# Nanobody mutations at the surface of Arp2/3 subunit 3

The target is subunit 3 of the actin-related protein 2/3 complex, which nucleates branched actin filaments. The site combines helices bearing charged and aromatic side chains with nearby loops, including the N-terminal segment.

Target sequence: MPAYHSTFLTEESADNRIVGNIVLLPIHSKFRGPAYTPEQEYDIVEEVLDLFRANSFFKNFDINGPADRLLIYGILFVSDCLSKLNKSVNYKEAVKVLNNLSLDSFSLPGDIGFPLNSYFQPPANRNEADLLRSYLQQFRQELADRLLSRIYAGDESTPSKYWLAFTKRRFMNTSL

Starting nanobody: EVQLVESGGGLVQAGGSLRLSCVASGIDVEEELLAWYRQPPGNERDWVATIVGRRIDYADSVKGRFTVSRDNAKNTLYLQMNSLEPEDTATYYCWDLFQEIWGQGTLVTVSS

Here is the predicted structure of the unmutated complex.
Amino acid sequence: MPAYHSTFLTEESADNRIVGNIVLLPIHSKFRGPAYTPEQEYDIVEEVLDLFRANSFFKNFDINGPADRLLIYGILFVSDCLSKLNKSVNYKEAVKVLNNLSLDSFSLPGDIGFPLNSYFQPPANRNEADLLRSYLQQFRQELADRLLSRIYAGDESTPSKYWLAFTKRRFMNTSL
Amino acid sequence: EVQLVESGGGLVQAGGSLRLSCVASGIDVEEELLAWYRQPPGNERDWVATIVGRRIDYADSVKGRFTVSRDNAKNTLYLQMNSLEPEDTATYYCWDLFQEIWGQGTLVTVSS
């Protein structure tokens, strides 16, 4: 069974914005940011969350395009989120921890500290870097928010065992 | 503890329909990655479809004819098979990736 790739077609749509070699896909969001709103309900944020655990079973991930790069970024961010949680962390504590993580400063493609620079192209100029940073900020906040909902849907005192089982997996042998 | 039990197989004429069921115990179907595989007589198991969260993927050979769904209250995964062809003849298996568990299978025979 191959790794699960993004289903979003990006190189064939005139409406999609690309910075470096990452596409800025539309997302449904309650957070401020530059993302467009998609026409369909299923977005890349839901796709990251659906595919996170599935893709943890594969050693290699062949990138099929700019949507896969956004998927990879999202999966790595979810991995970071899960690394901050354990059986003792309740919903209220988790919200504080993941909100802090989502709002922390982070590197962009081309920065010394960015993982996977060999697969990601830096923004071409400052305007594109600012756009990408703002988009990824919104993306991280939306991911953290929806992840919390999945982890604590059944019990606010204890995180889901179905998610904690994946806290020690290192997708693509790296972390953000 | 974790078990997957398939049912609903049988003999059907070409063009007909069948609905397969996979009843799970020991896990919640909405939390797992579940898949349908099939093994034609004398051949290897072939992937048919996968469901995880809201993401559903189908093999090209069954797209538009087969539909996967879940009933969380019954803890059951379904495969609705329409427009069946003799090439769909196989033993159909339910599989859980996270648990690495197979069901025992249910035989589907599609006659000409």
């Amino acid at each position: 069974m191959p790794a699960y790739h993004s289903t979003f077609l990006t190189e064939e749509s005139a409406d999609n914005r690309i910075v470096g070699n990452i596409v800025l896909l539309p997302i449904h969001s309650k957070f401020r940011g530059p993302a467009y709103t998609p026409e369909q309900e299923y977005d890349i944020v839901e796709e990251v969350l659906d595919l996170f655990r599935a893709n943890s079973f594969f050693k290699n991930f062949d990138i099929n395009g700019p949507a896969d790069r956004l998927l990879i970024y999202g999966i790595l961010f979810v991995s970071d989120c899960l690394s901050k949680l354990n059986k003792s962390v309740n919903y209220k504590e988790a919200v504080k921890v993941l909100n802090n993580l989502s709002l922390d400063s982070f590197s962009l493609p081309g920065d010394i500290g960015f993982p996977l620079n060999s697969y990601f192209q830096p923004p071409a100029n400052r305007n594109e870097a600012d756009l990408l940073r703002s988009y990824l900020q919104q993306f991280r906040q939306e991911l953290a928010d929806r992840l919390l909902s999945r982890i604590y849907a059944g019990d606010e005192s204890t995180p889901s065992k179905y998610w904690l089982a994946f806290t020690k997996r290192r997708f693509m042998n790296t972390s953000l | 503890e974790v078990q997957l039990v398939e049912s609903g197989g049988g003999l059907v004429q070409a063009g007909g329909s069948l609905r397969l069921s996979c009843v799970a115990s020991g896990i919640d179907v909405e939390e797992e990655l579940l898949a349908w595989y099939r093994q034609p007589p004398g051949n290897e198991r072939d992937w048919v479809a996968t469901i995880v969260g809201r993401r559903i993927d189908y093999a090209d050979s069954v797209k538009g004819r087969f539909t996967v769904s879940r009933d969380n209250a019954k803890n059951t995964l379904y495969l609705q098979m329409n427009s069946l062809e003799p090439e769909d003849t196989a033993t159909y298996y339910c599989w859980d990736l996270f648990q690495e568990i197979w069901g025992q299978g249910t035989l589907v025979t599609v006659s000409s």

All structures and outcomes here are computed predictions, and none has been measured. Residues are numbered sequentially along each chain, without an antibody scheme. Every mutation is in the binder and is made on the current lead, initially the starting nanobody.

## 1. Leu97Tyr and Phe98Glu

In CDR3, Leu97 rests on target Phe57, and Phe98 on target Arg53, Phe57 and Phe166. What happens when they become tyrosine and glutamate?

The mutant ranks far lower and has no reliable pose. Placing a charge against two phenylalanines is probably costly, though Tyr97 may contribute.

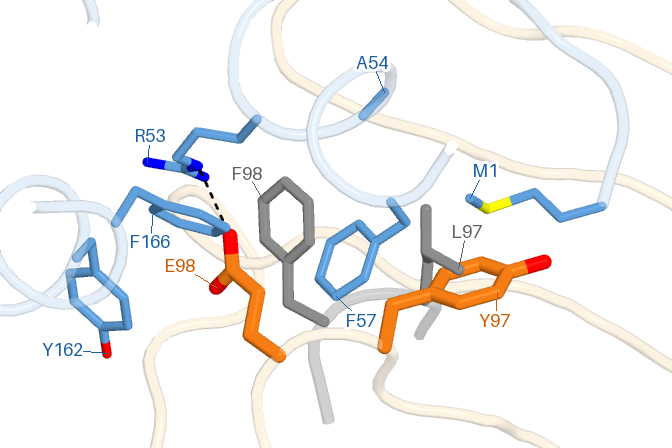
Leu97Tyr and Phe98Glu, with old side chains gray and new ones orange, near target Arg53, Phe57 and Phe166 in blue. Only one of the repeated predictions is pictured each time, with dashes for its possible hydrogen bonds; the text goes by what most predictions agree on, which may be fewer bonds.

## 2. Leu33Trp and Phe98Trp

CDR1's Leu33 touches target Tyr4 and Ala54. How does tryptophan fare both here and in Phe98's place against the target phenylalanines?

The predicted effect is strongly negative. No clear binding mode emerges, perhaps because one or both indoles crowd the interface.

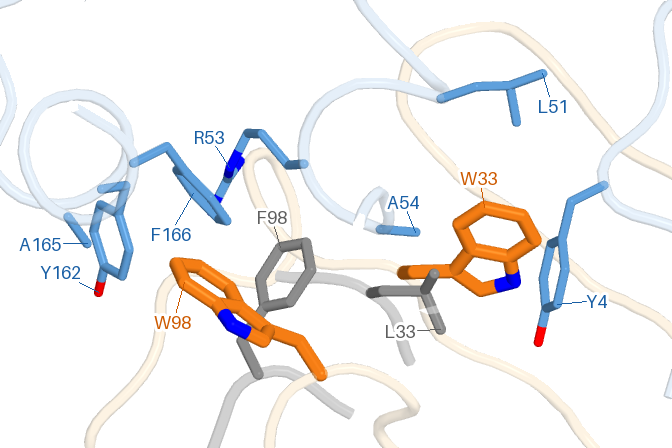
Leu33Trp and Phe98Trp near target Tyr4, Ala54 and Phe166.

## 3. Leu33Gly and Leu97Gln

What if Leu33, against target Tyr4 and Ala54, becomes glycine while Leu97, against target Phe57, becomes glutamine?

This pair is predicted to be beneficial, and the mutant becomes the current lead. Gly33 makes no lasting contact, but Gln97 lies against target Met1, Ala54 and Phe57 and hydrogen-bonds to the Ala54 backbone. Binder Thr50 gains a hydrogen bond to target Tyr4. Removing Leu33 may make room for the glutamine amide to reach the backbone, although neither mutation is tested alone.

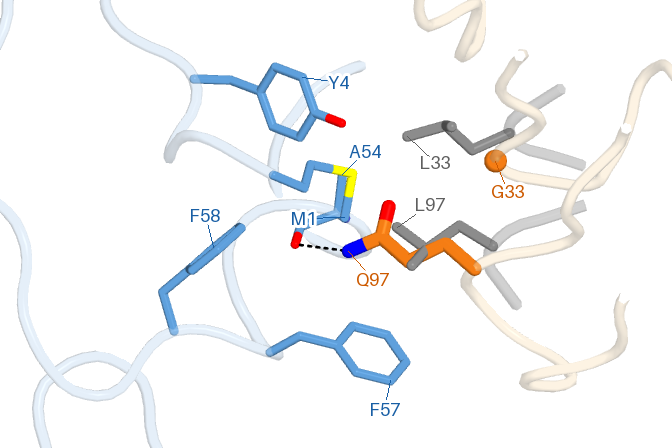
Leu33Gly and Leu97Gln near target Met1, Tyr4, Ala54 and Phe57.

## 4. Thr50Ile and Phe98Thr

CDR2's Thr50 hydrogen-bonds to target Tyr4, and Phe98 now meets target Ala54 as well as Arg53, Phe57 and Phe166. What do isoleucine and threonine do in their places?

The mutant comes out far behind in the prediction. The nanobody shifts, putting Ile50 on target Phe57 and Thr98 on target Tyr162 and Ala165, while binder Arg54 approaches the like-charged target Arg150. Threonine may be too small to anchor CDR3.

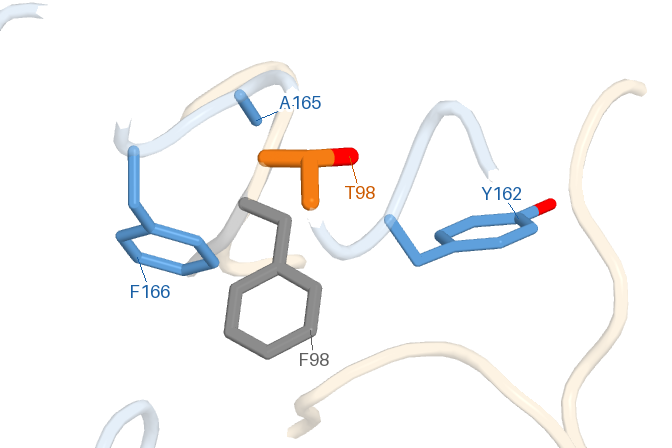
Phe98Thr near target Tyr162, Ala165 and Phe166, with the old binder overlaid on the new pose.

## 5. Thr50Ser and Phe98Gly

How does the design respond to serine for Thr50, beside target Tyr4, and glycine for Phe98, beside target Phe57 and Phe166?

It is predicted to bind much worse and cannot be placed with confidence. Serine keeps a hydroxyl, so the lost ring seems the likelier cause.

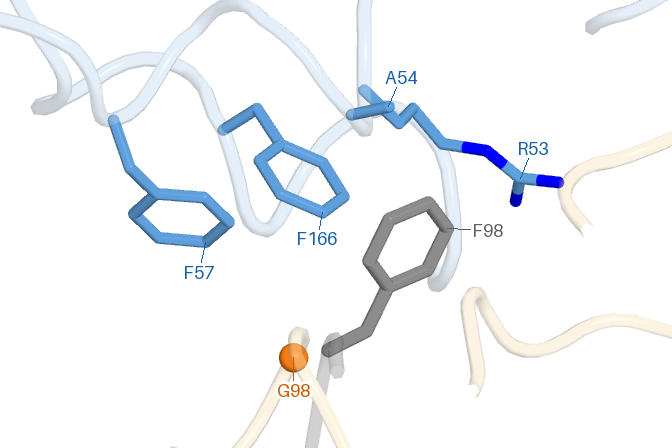
Phe98Gly near target Arg53, Ala54, Phe57 and Phe166.

## 6. Asp28Thr and Arg55Thr

CDR1's Asp28 hydrogen-bonds to target Tyr162. CDR2's Arg55 forms a salt bridge with target Glu47, bonds to the His5 backbone and lies along Thr7, Tyr42 and Leu51. What if both become threonine?

The mutant ranks far lower. Thr28 loses steady contact, and Thr55 only grazes target Tyr4 and Leu51. A short, neutral side chain presumably cannot replace arginine's reach and charge.

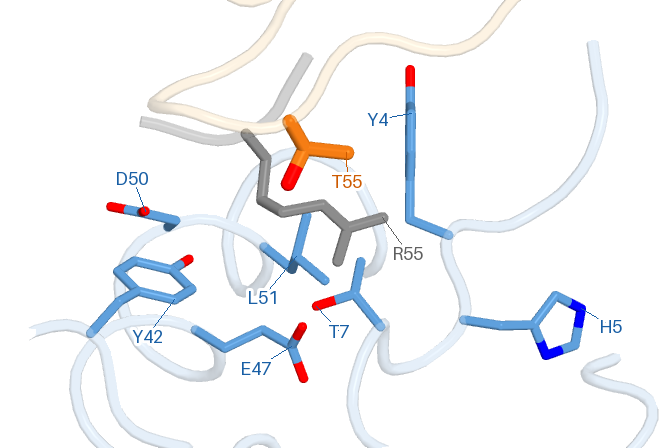
Arg55Thr near target Tyr4, His5, Glu47 and Leu51.

## 7. Glu32Arg and Phe98Met

CDR1's Glu32 leans on target Tyr162. What follows from reversing its charge while methionine replaces Phe98 against the target phenylalanines?

The pair is predicted to be strongly deleterious, with no dependable pose. Methionine lacks a flat aromatic face, and Arg32 might be repelled by target Arg53.

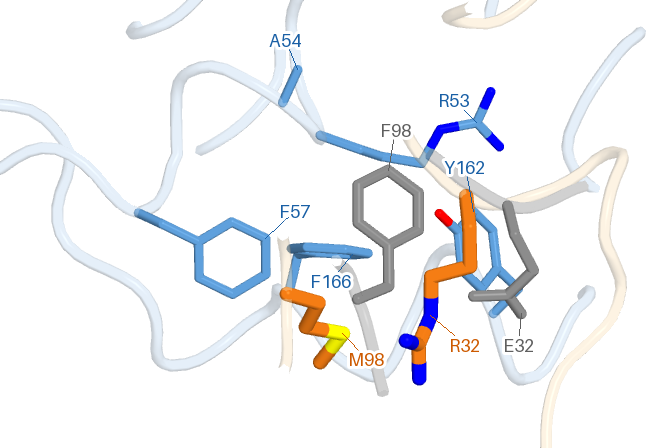
Glu32Arg and Phe98Met near target Arg53, Phe57, Tyr162 and Phe166.

## 8. Arg55Ser and Phe98Leu

What happens when serine replaces Arg55, the partner of target Glu47, and leucine replaces Phe98 on target Phe57 and Phe166?

Predicted binding is much worse, and the pose is uncertain. Losing a salt bridge and an aromatic ring together probably weakens two separate anchors.

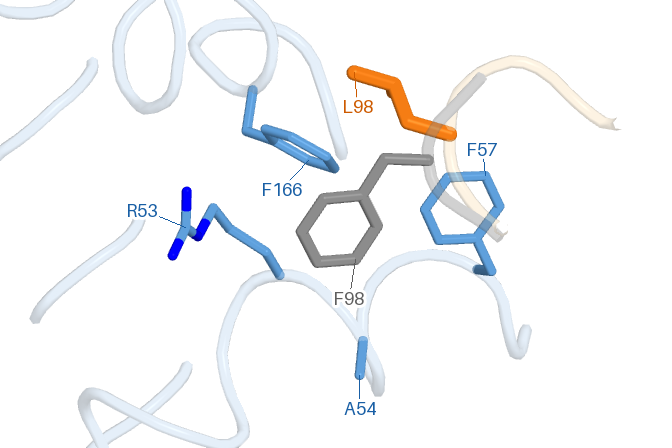
Phe98Leu near target Phe57 and Phe166, with the mutant overlaid on the earlier pose.

## 9. Asp28Leu and Arg55Leu

Asp28 and Arg55 make polar contacts with target Tyr162 and Glu47, respectively. How do two leucines compare?

They come out far behind in the prediction. Leu28 finds no stable partner, while Leu55 settles against target Tyr4 and His5. Nonpolar contact apparently does not repay the lost hydrogen bonds and charge pairing.

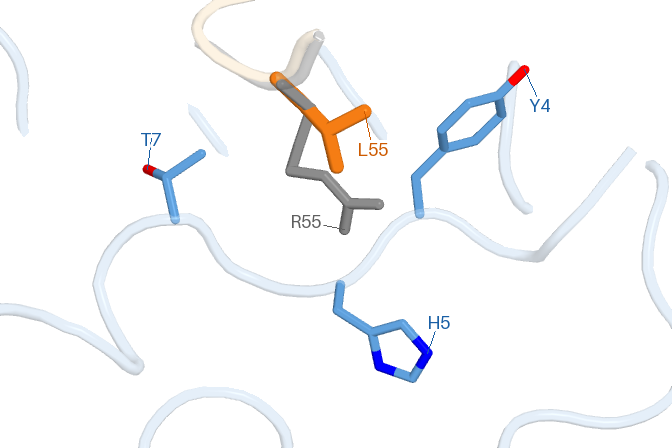
Arg55Leu near target Tyr4, His5 and Thr7, with the old binder overlaid on the new pose.

## 10. Val52Ala and Phe98Tyr

CDR2's Val52 touches target Ala54, as does Phe98 from its place against Phe57 and Phe166. What comes of trimming the first to alanine and making the second tyrosine?

The mutant ranks higher, and both mutations join the current lead. Tyr98 keeps the ring's contacts and adds a hydrogen bond to the target Ala54 backbone, while Ala52 only brushes target Asp50 and Ala54. Binder Gln97 takes over from Thr50 in bonding to target Tyr4. The added hydroxyl plausibly helps, though so may the space freed by alanine.

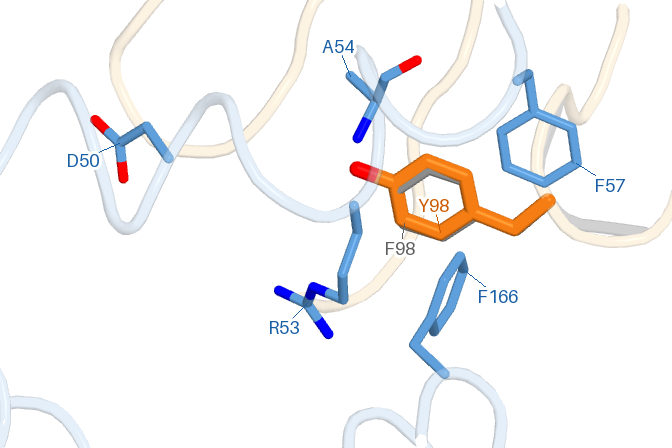
Phe98Tyr near target Arg53, Ala54, Phe57 and Phe166.

## 11. Arg55His and Tyr98Arg

What if histidine replaces Arg55 opposite target Glu47, and arginine replaces Tyr98 at target Ala54, Phe57 and Phe166?

The predicted effect is strongly negative. His55 hydrogen-bonds to target Glu47 without a salt bridge. Arg98 still touches both target phenylalanines but loses the Ala54 backbone bond. Each seems only a partial substitute.

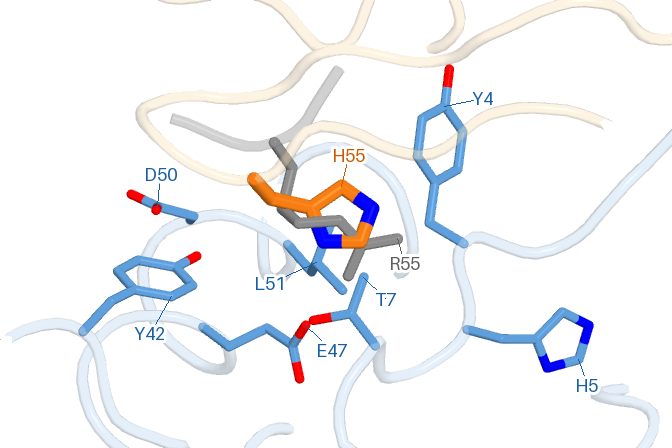
Arg55His near target Tyr42, Glu47, Asp50 and Leu51.

## 12. Gly53Pro and Tyr98Val

CDR2's Gly53 lightly contacts target Asp50, while Tyr98 covers target Phe57 and Phe166. How do proline and valine fare there?

The mutant ranks far lower, without a convincing pose. Proline may distort the loop, and valine offers neither ring nor hydroxyl.

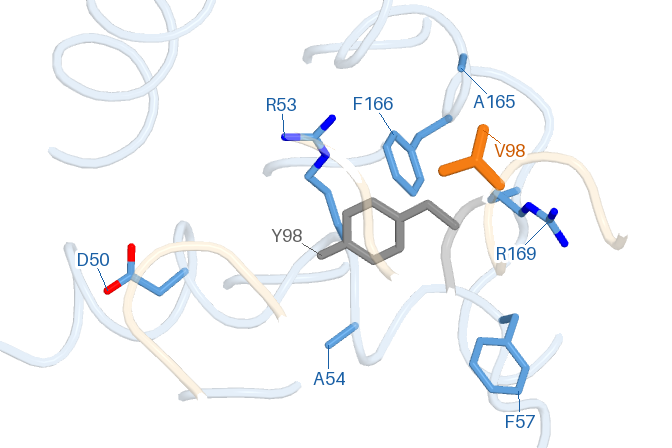
Tyr98Val near target Ala54, Phe57 and Phe166.

## 13. Arg55Ile and Asp57Gly

Arg55 pairs with target Glu47, and its CDR2 neighbor Asp57 skims target Tyr4. What do isoleucine and glycine change?

This mutant is predicted to bind much worse. Ile55 rests on target Tyr4 and Leu51, and Gly57 has no persistent contact. The missing Glu47 salt bridge is a likely cause. Binder Arg54 gains one with target Asp50, but also nears the positive target Arg150.

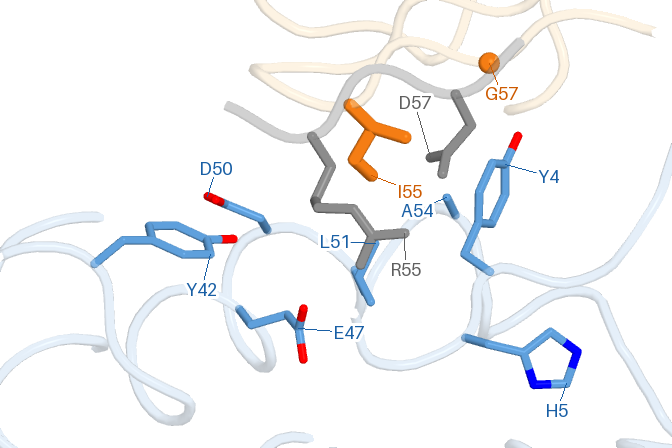
Arg55Ile and Asp57Gly near target Tyr4, Glu47 and Leu51.

## 14. Ala52Val and Gln97Phe

Ala52 just reaches target Asp50 and Ala54, while Gln97 hydrogen-bonds to target Tyr4 and the Ala54 backbone. What if valine returns and glutamine becomes phenylalanine?

The combination is predicted to be strongly deleterious. Both new residues touch target Ala54, and Phe97 also meets target Met1 and Phe57, but glutamine's hydrogen bonds are gone. This suggests that polar bonding matters here, though the added bulk could also cause crowding.

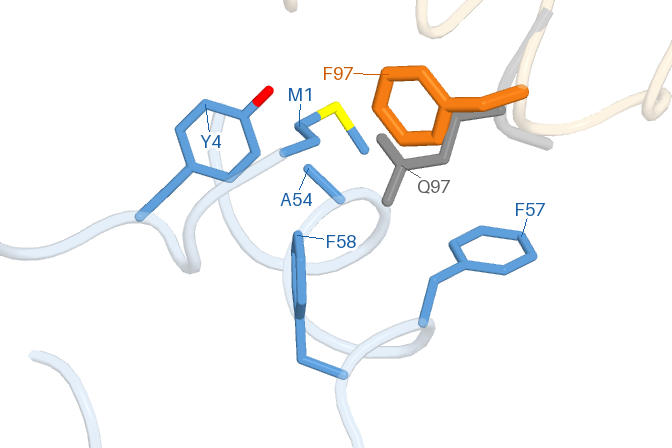
Gln97Phe near target Met1, Tyr4, Ala54 and Phe57.

## 15. Arg54Gln and Tyr98Lys

CDR2's Arg54 lies on target Tyr42 and pairs with Glu46, while Tyr98 sits against target Arg53, Ala54 and the phenylalanines. How do glutamine and lysine compare?

They fall far behind in the prediction, with no trustworthy pose. Glutamine cannot form the salt bridge, and lysine probably brings an unfavorable positive charge near target Arg53.

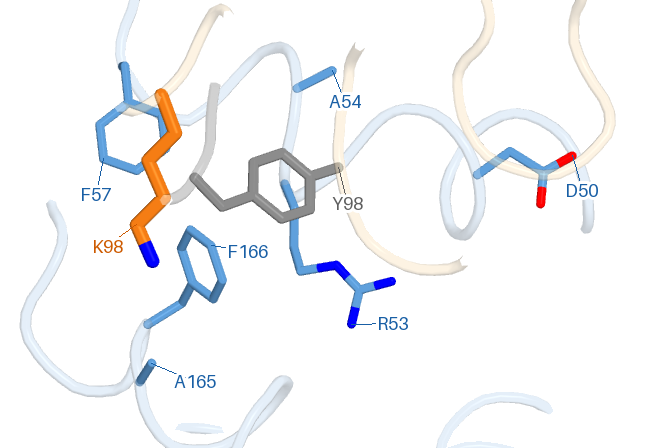
Tyr98Lys near target Arg53, Ala54, Phe57 and Phe166.

## What does this target want from a binder?

The best design carries Leu33Gly, Val52Ala, Leu97Gln and Phe98Tyr. It ranks far above the starting nanobody and has a confidently predicted interface.

Final sequence: EVQLVESGGGLVQAGGSLRLSCVASGIDVEEEGLAWYRQPPGNERDWVATIAGRRIDYADSVKGRFTVSRDNAKNTLYLQMNSLEPEDTATYYCWDQYQEIWGQGTLVTVSS

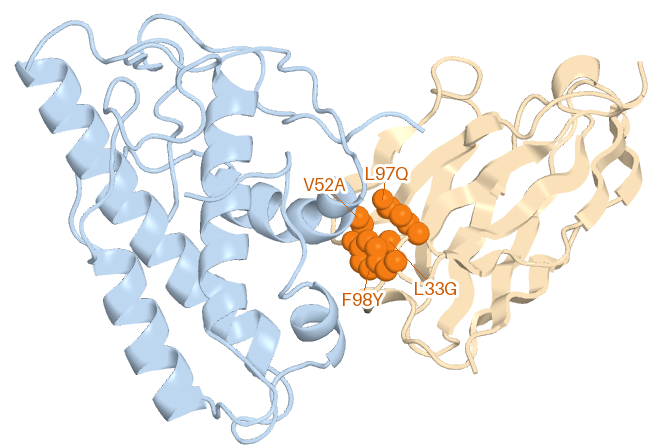
The final complex, with the target pale blue, the binder pale orange and side chains that differ from the start as orange spheres.

Because mutations come in pairs, preferences at single positions are inferences. In CDR3, the predictions favor side chains that both contact target Phe57 and hydrogen-bond to the Ala54 backbone: glutamine at binder position 97 and tyrosine at 98. Small residues at binder positions 33 and 52 accompany these gains and may make room for them.

The predictions also favor keeping long, positive side chains at binder positions 54 and 55, opposite target Glu46 and Glu47. In CDR1, the acidic Asp28, Glu31 and Glu32 gather around target Tyr162, with Glu31 also pairing with target Arg53.

They disfavor replacing binder Arg55 or putting an aromatic ring at position 97. At position 98, every tested residue other than phenylalanine or tyrosine, whether smaller, aliphatic, charged or bulkier, belongs to a mutant predicted to bind far worse.